# Pairing a minibinder with the strands of SecD

How does a small protein hold on to a surface of strands and loops? This site on the preprotein translocase subunit SecD, from Subtercola, posed a mixed chemical problem: exposed backbone groups offered hydrogen bonds, hydrophobic side chains offered packing, and charges of both signs lay around them.

The target sequence, possibly a single domain, was: MSFRTARLSVAFVAVLVLSGCASGTSPDASSSPGHARIGLAVSAACVAGSSTECVSVRGEGVLAPSSYEDAGVHDATVVENGGQTTVQVTFTDDGAAVLNTLTKQAVQAGSGARLILEVGGEIVGAPAVMEPIEGREVSIIVAPEDDAQTLVRSILGR

The starting minibinder, 63 residues long, was: MKKIEYKLLKEFYDEKNDDYYRLYLVTYYDDNDEEYLYRLEKLKDGKWIPRPQIYDGQIYFGN

Predicted structure:
């Protein structure tokens, strides 16, 4: 038994750590007021003993996503009914397609998958997806201590 | 009159993280109305803790 080695170390030199770390990227057109949207990304809960790029979302560690897909929102309103506060969101047709695609991907990825929701530059939730969302309308359940109006303003870009 | 009923919908095990889950339908009754929400729970340290989930068009962020 001899496994030596084909250690062909292709030392590709990652020399370009130019570290232009403070410039050159202009993703900061972040103030897009008036564009109602929710950013979506499929990610995963952090595995026990792994700590690479975990962020805490509502007390749960999840892998930070590298990018988001925007789901356009047609309307969002606060609704109070039966002692519950919800944010009722109606996506645009294109936004609903993004949402459907990503919720299907999250279900297919298994029970460790999370759908990360980002609004106004902040991650607002990272739920597990128990089944795909097929329609344009969703209800976001808001805890009594959370601010539903702030969530709506963030979604609507106000 | 306020009344709450729980119906277990499913249980499952996440082998990768060694986590046990259960999903409830929770029905709130109030005088002339009833409301439904879904509640996903994970077993942690002998307690069932609510977790964020998406089910049946509802999104719950947790806690």
């Amino acid at each position: 038994m001899s496994f030596r080695t084909a250690r062909l170390s292709v030392a590709f030199v990652a020399v370009l750590v130019l570290s232009g770390c403070a410039s050159g990227t202009s993703p900061d057109a972040s103030s897009s007021p008036g564009h109602a949207r929710i950013g979506l990304a499929v990610s995963a809960a952090c595995v026990a003993g792994s700590s690479t790029e975990c962020v805490s979302v509502r007390g749960e560690g999840v892998l930070a996503p590298s990018s988001y897909e925007d789901a356009g929102v047609h309307d969002a309103t606060v609704v109070e009914n039966g002692g519950q506060t919800t944010v009722q969101v109606t996506f645009t047709d294109d936004g609903a397609a993004v949402l459907n695609t990503l919720t299907k991907q999250a279900v297919q990825a298994g029970s460790g998958a999370r759908l990360i929701l980002e609004v106004g530059g902040e991650i607002v939730g990272a739920p597990a997806v128990m089944e795909p969302i097929e329609g344009r309308e969703v209800s976001i359940i808001v805890a009594p201590e959370d601010d539903a109006q702030t969530l709506v303003r963030s979604i609507l870009g106000r | 009159m306020k009344k709450i009923e729980y119906k277990l919908l499913k249980e499952f095990y996440d082998e990768k993280n060694d986590d046990y889950y259960r999903l409830y339908l929770v029905t709130y009754y109030d005088d002339n109305d009833e409301e439904y929400l879904y509640r996903l729970e994970k077993l942690k340290d002998g307690k069932w803790i609510p977790r964020p989930q998406i089910y049946d068009g509802q999104i719950y962020f947790g806690n």

At the outset, the binder's Pro52, Ile54, Gly57 and Ile59 paired their backbones with the target's Ala128, Met130, Ser139 and Ile141. Each mutant was compared with the working design, the best so far. Every structure, and every gain, loss or lack of change, was a computational estimate, not a measurement.

## K10A and Y55E

We began with K10A and Y55E, which scored below the starting design. The binder's Lys10 had only grazed the target's Met130, whereas Tyr55 had packed against Met130 and Glu131. The mutant could not be placed reliably. Glutamate may have cost aromatic packing while bringing a negative charge near Glu131.

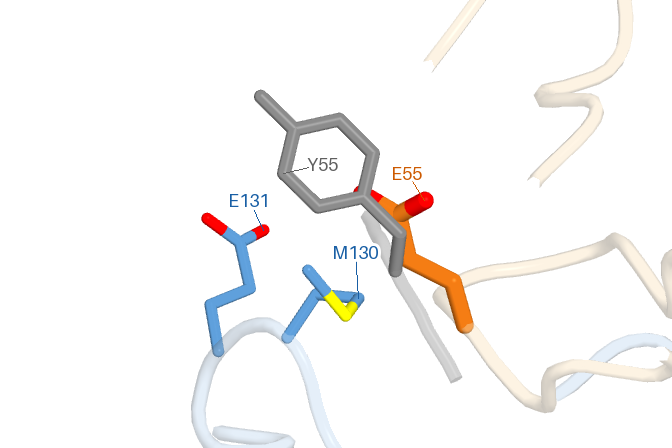
Y55E overlaid on the earlier pose near Met130 and Glu131, with the old side chain gray, the new one orange and target residues blue. Throughout, dashed lines are the polar contacts of just the one model drawn; a bond that most other predictions lack is treated as absent in the text.

## Y36E and I59R

Y36E with I59R underperformed in silico. The binder's Tyr36 had made no lasting contact, but Ile59, on a strand, had rested against the target's Val138 and Ile140. No dependable pose emerged, plausibly because arginine brought a charge into that hydrophobic patch.

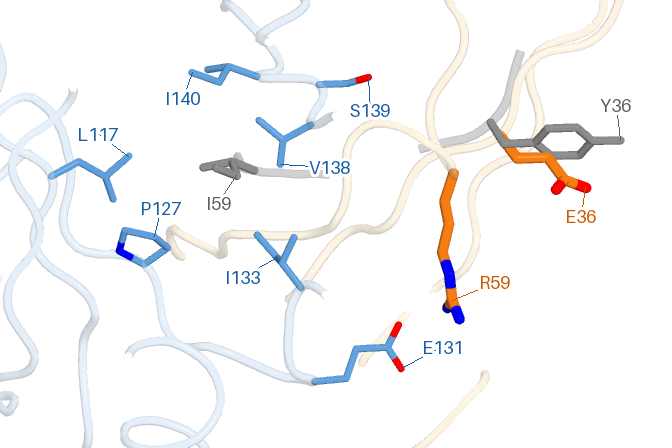
I59R and Y36E overlaid on the earlier pose, with target residues including Val138 and Ile140.

## D30N and F61Y

The mutant carrying D30N and F61Y was expected to be a weaker binder. Asp30 had merely brushed the target's Gly82, while the binder's loop residue Phe61 had nestled among target residues including Leu117, Val124 and Ile140. Tyrosine's hydroxyl may have suited these oily surroundings poorly, although the pose was uncertain.

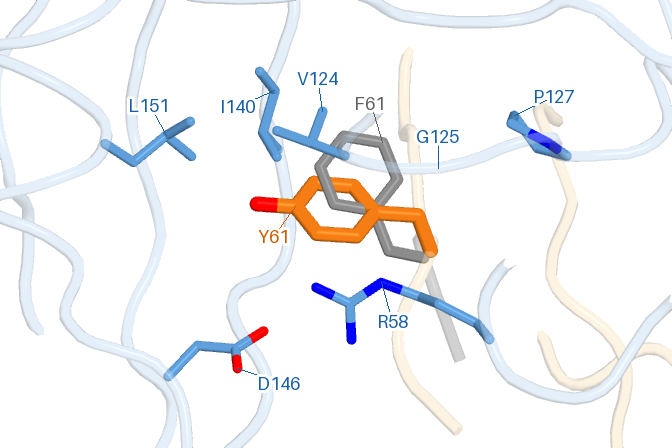
F61Y with target residues including Arg58, Val124, Pro127 and Ile140.

## P52M and G57I

Next came P52M and G57I, which scored far below the working design. Both changed binder loop residues involved in backbone pairing: Pro52 with the target's Ala128, and Gly57 with its Ser139. The binding mode became unclear. Proline restrains a backbone and glycine permits unusual turns, so either replacement could have disturbed the pairing.

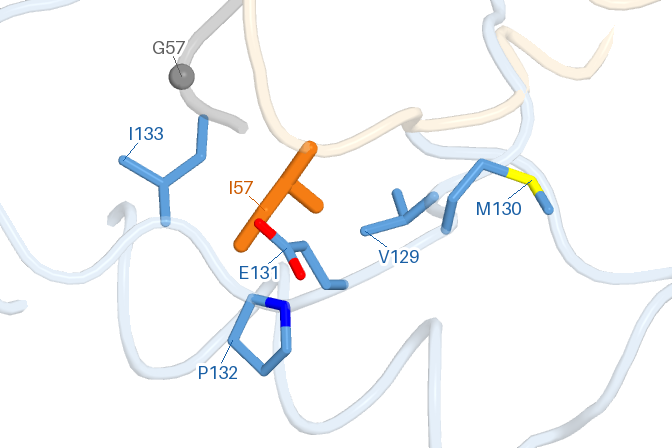
G57I overlaid on the earlier pose, alongside target residues Val129 to Ile133.

## L40I and P52V

Combining L40I with P52V also underperformed badly in silico, leaving no trustworthy pose. The binder's Leu40 had packed on the target's Met130, and Pro52 on its Pro127. Both replacements stayed hydrophobic, which suggested that shape mattered. Losing Pro52 had again accompanied a large drop, though never as the sole mutation.

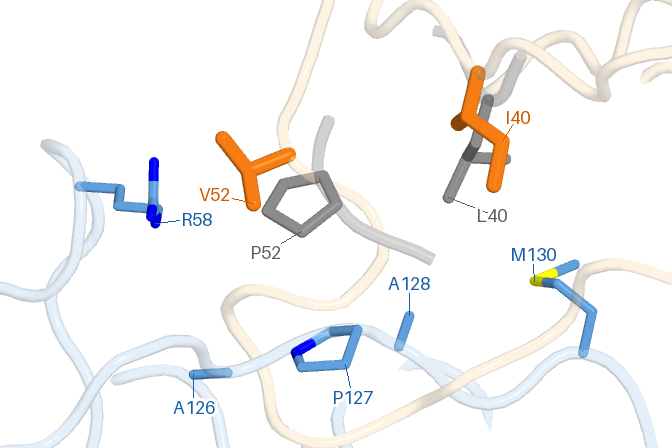
P52V and L40I overlaid on the earlier pose, near the target's Pro127, Ala128 and Met130.

## D14A and L40K

D14A and L40K together scored below the working design. Alanine could not supply the side-chain hydrogen bond that the binder's Asp14 had offered the target's Ser111, and lysine put a charge where Leu40 had met the target's Met130. Either might have explained the unresolved placement.

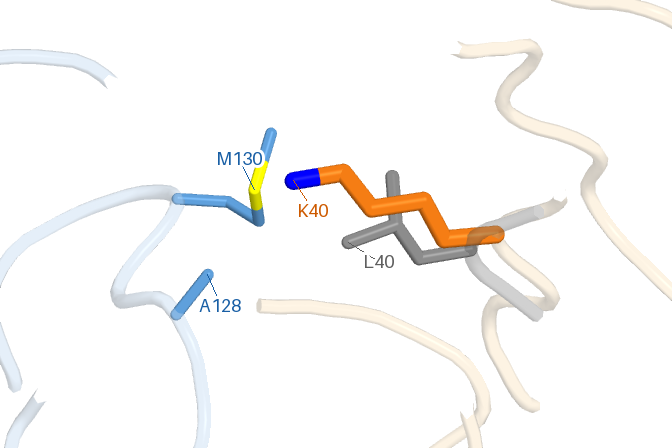
L40K overlaid on the earlier pose, beside the target's Ala128 and Met130.

## I59P and F61M

With I59P and F61M, a weaker binder was expected. The binder's Ile59 had paired with the backbones of the target's Ser139 and Ile141, and proline lacks the amide hydrogen for such pairing. Methionine also replaced Phe61's rigid ring with a flexible chain. Without a reliable pose, its contribution stayed unknown.

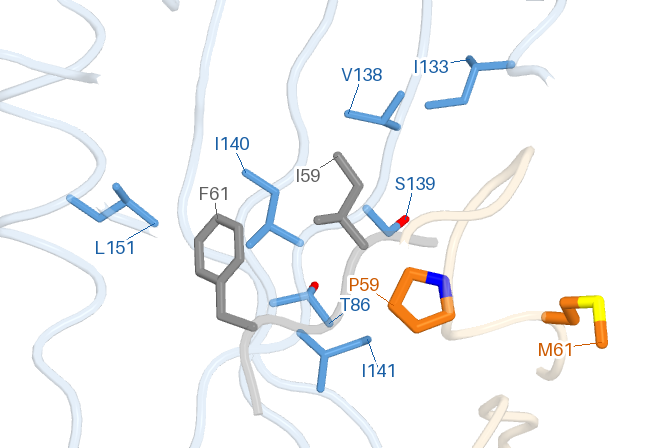
I59P and F61M overlaid on the earlier pose, with target residues including Val138 to Ile141.

## D56K and F61L

D56K with F61L outperformed the starting design in silico and became the working design. In a binder loop, Asp56 had held a negative charge close to the target's Glu131. Lys56 kept the backbone hydrogen bond to that residue and turned likely repulsion into a salt bridge.

The binder's smaller Leu61 still packed on the target's Arg58, Val124 and Ile140 and added a backbone hydrogen bond to Arg58. It gave up the target's Leu117, Gly125 and Pro127, but the binder's Ile59 picked up Leu117. Elsewhere, the binder's Tyr21 lost its hydrogen bond to the target's Arg114. Charge reversal was an attractive explanation, though neither mutation was tested alone.

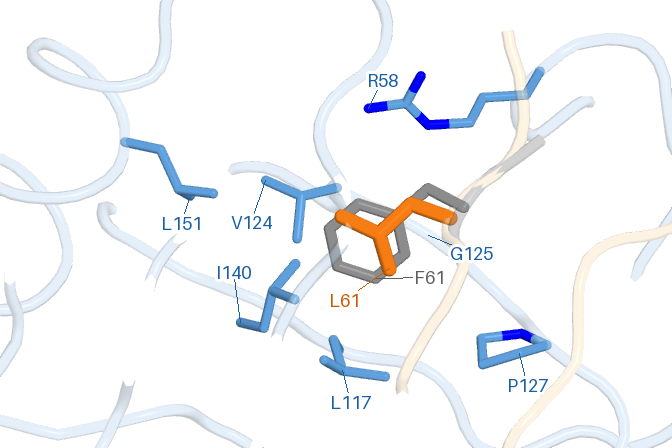
F61L among target residues including Arg58, Leu117, Val124 and Ile140.

## K56S and L61F

K56S and L61F scored far below the new working design, and the pose became uncertain. Serine could not form the salt bridge to the target's Glu131, and phenylalanine restored the original ring. The mutant thus differed from the start only at binder position 56, suggesting that removing the negative charge there was not enough.

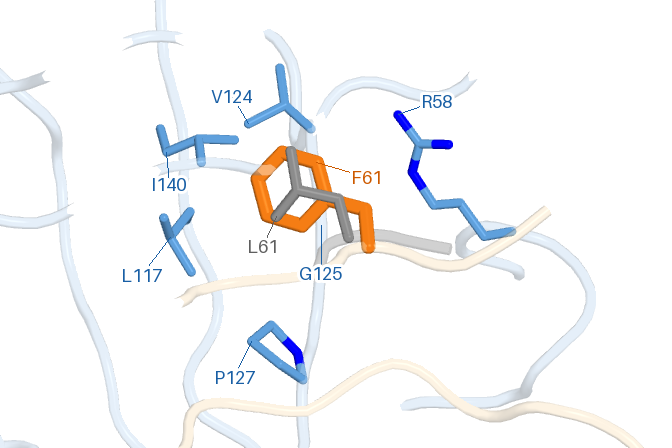
L61F with target residues including Arg58, Val124 and Ile140.

## L40N and Q53E

The pair L40N and Q53E was expected to bind more weakly. The binder's Glu53 packed on the target's Met130 as glutamine had, but polar Asn40 lost leucine's contact with it. The binder's Phe12 also left Met130, and its Leu61 left the target's Val124. Thinner hydrophobic cover probably contributed.

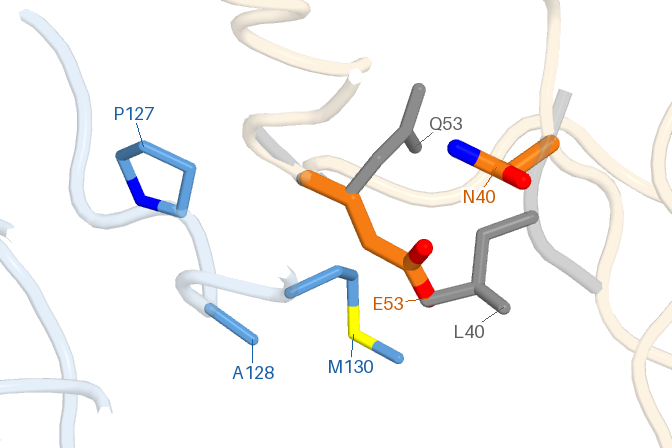
Q53E and L40N near the target's Pro127, Ala128 and Met130.

## Q58K and G62D

Q58K plus G62D scored above the working design, and both were carried forward. The binder's Lys58 packed on the target's Ile141, as glutamine had. Near the binder's C-terminus, Asp62 traded glycine's backbone hydrogen bond to the target's Arg58 for packing on Ala143, while approaching the like-charged Glu145. The binder's Ile59 gained the target's Ile133, but its Leu37 lost Gln84 and Ile141. These mixed changes did not clearly explain the gain.

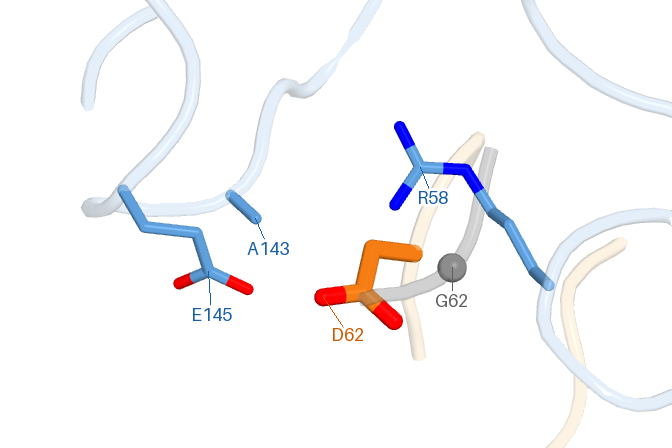
G62D beside the target's Arg58, Ala143 and Glu145.

## I54N and Y55I

I54N and Y55I underperformed by a wide margin in silico. The binder's strand residue Ile54 had packed against the target's Leu115, Pro127, Val129 and Ile133 while pairing with the backbones of Ala128 and Met130. Asparagine presumably suited this nonpolar patch poorly, and Y55I removed the ring lying against the target's Met130. No convincing pose remained.

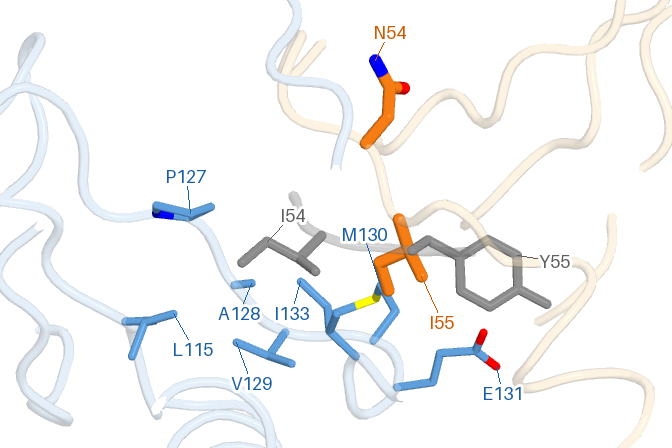
I54N and Y55I overlaid on the earlier pose, with target residues including Leu115, Val129 and Met130.

## I54E and Y55F

At the same positions, I54E and Y55F were expected to give a much weaker binder. This time the aromatic ring survived, yet the mutant still could not be placed with confidence. The likelier cause was the loss of the binder's Ile54, with a charge now replacing its hydrophobic side chain.

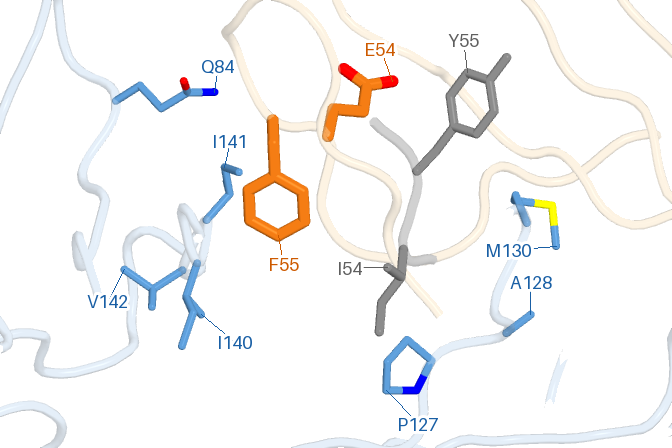
I54E and Y55F overlaid on the earlier pose, with target residues including Pro127, Ala128 and Met130.

## R51I and Q53P

The mutant with R51I and Q53P scored far above the working design and replaced it. The binder's Arg51 had formed a salt bridge with the target's Glu60, which Ile51 only skimmed. Pro53, like glutamine in the working design, made just glancing contact with the target's Pro127, Ala128 and Met130.

Farther away, the binder's Asp14 and Tyr21 gained hydrogen bonds to the backbones of the target's Gly112 and Ser111, respectively. Local contacts did not explain so large a gain. Perhaps consecutive prolines at binder positions 52 and 53 stiffened the approach to the pairing strand.

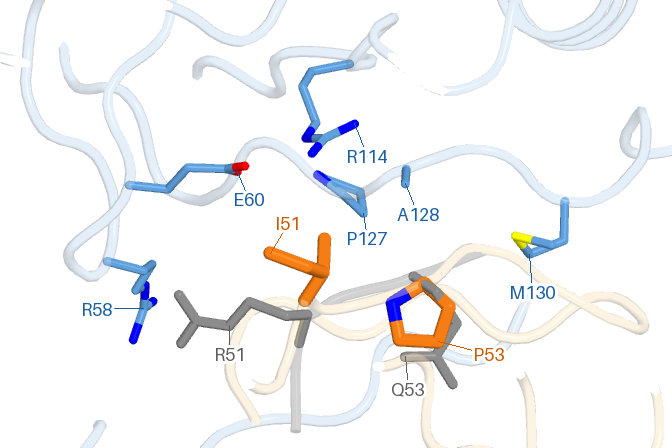
R51I and Q53P with target residues including Glu60, Arg114 and Ala128.

## E35D and I59Q

E35D with I59Q underperformed heavily in silico, and its placement was unreliable. Aspartate shortened the binder's Glu35, which had hydrogen-bonded to the backbone of the target's Gly83. Glutamine put a polar group where Ile59 had packed on the target's Leu117, Ile133, Val138 and Ile140. As with arginine and proline, this patch seemed to prefer isoleucine.

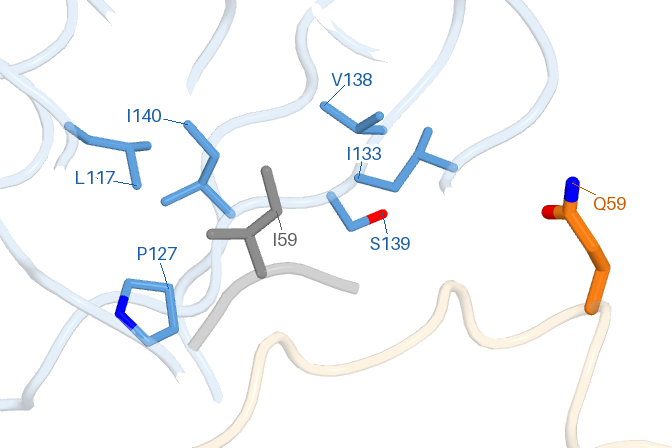
I59Q overlaid on the earlier pose, near the target's Leu117, Ile133, Val138 and Ile140.

## L37P and K56I

A much weaker binder was expected from L37P and K56I. The binder's Leu37 had only lightly contacted the target's Gln84, but proline could have distorted its strand. Isoleucine could not replace Lys56's salt bridge to the target's Glu131. With no credible pose, both explanations stayed open.

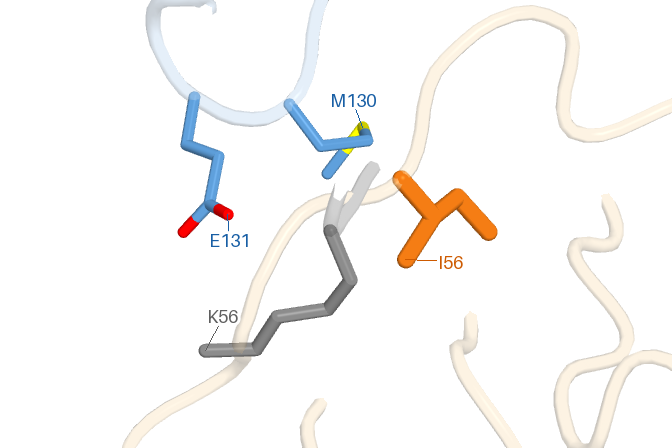
K56I overlaid on the earlier pose, beside the target's Met130 and Glu131.

## What the predictions favored

The best design carried R51I, Q53P, D56K, Q58K, F61L and G62D, and scored far above the start. In its confidently modelled interface, the binder's Asp62 also formed a salt bridge with the target's Arg58.

Its sequence was: MKKIEYKLLKEFYDEKNDDYYRLYLVTYYDDNDEEYLYRLEKLKDGKWIPIPPIYKGKIYLDN

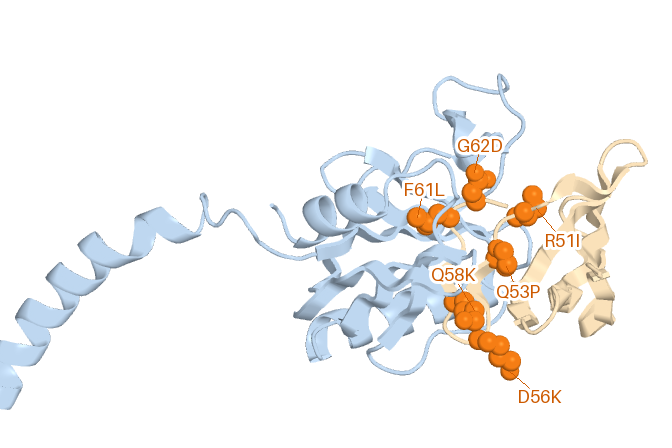
The final complex, with the target pale blue, the binder pale orange and side chains that differ from the start as orange spheres.

Because mutations came in pairs, these preferences remained inferences. The predictions favored backbone pairing with the target's Ala128, Met130, Ser139 and Ile141, supported by the binder's Pro52 and Gly57 and anchored by hydrophobic Ile54 and Ile59. They favored leucine at binder position 61 against the target's Val124 and Ile140, and the binder's Phe12, Leu40 and Tyr55 covering the target's Met130. At the edges, they favored a positive residue at binder position 56 facing the target's Glu131, and Ile51 with Pro53, even at the cost of a salt bridge.

The changes to avoid, by these predictions, were polar or charged side chains at binder positions 40, 54 and 59, proline at 59, and the loss of Pro52 or Lys56.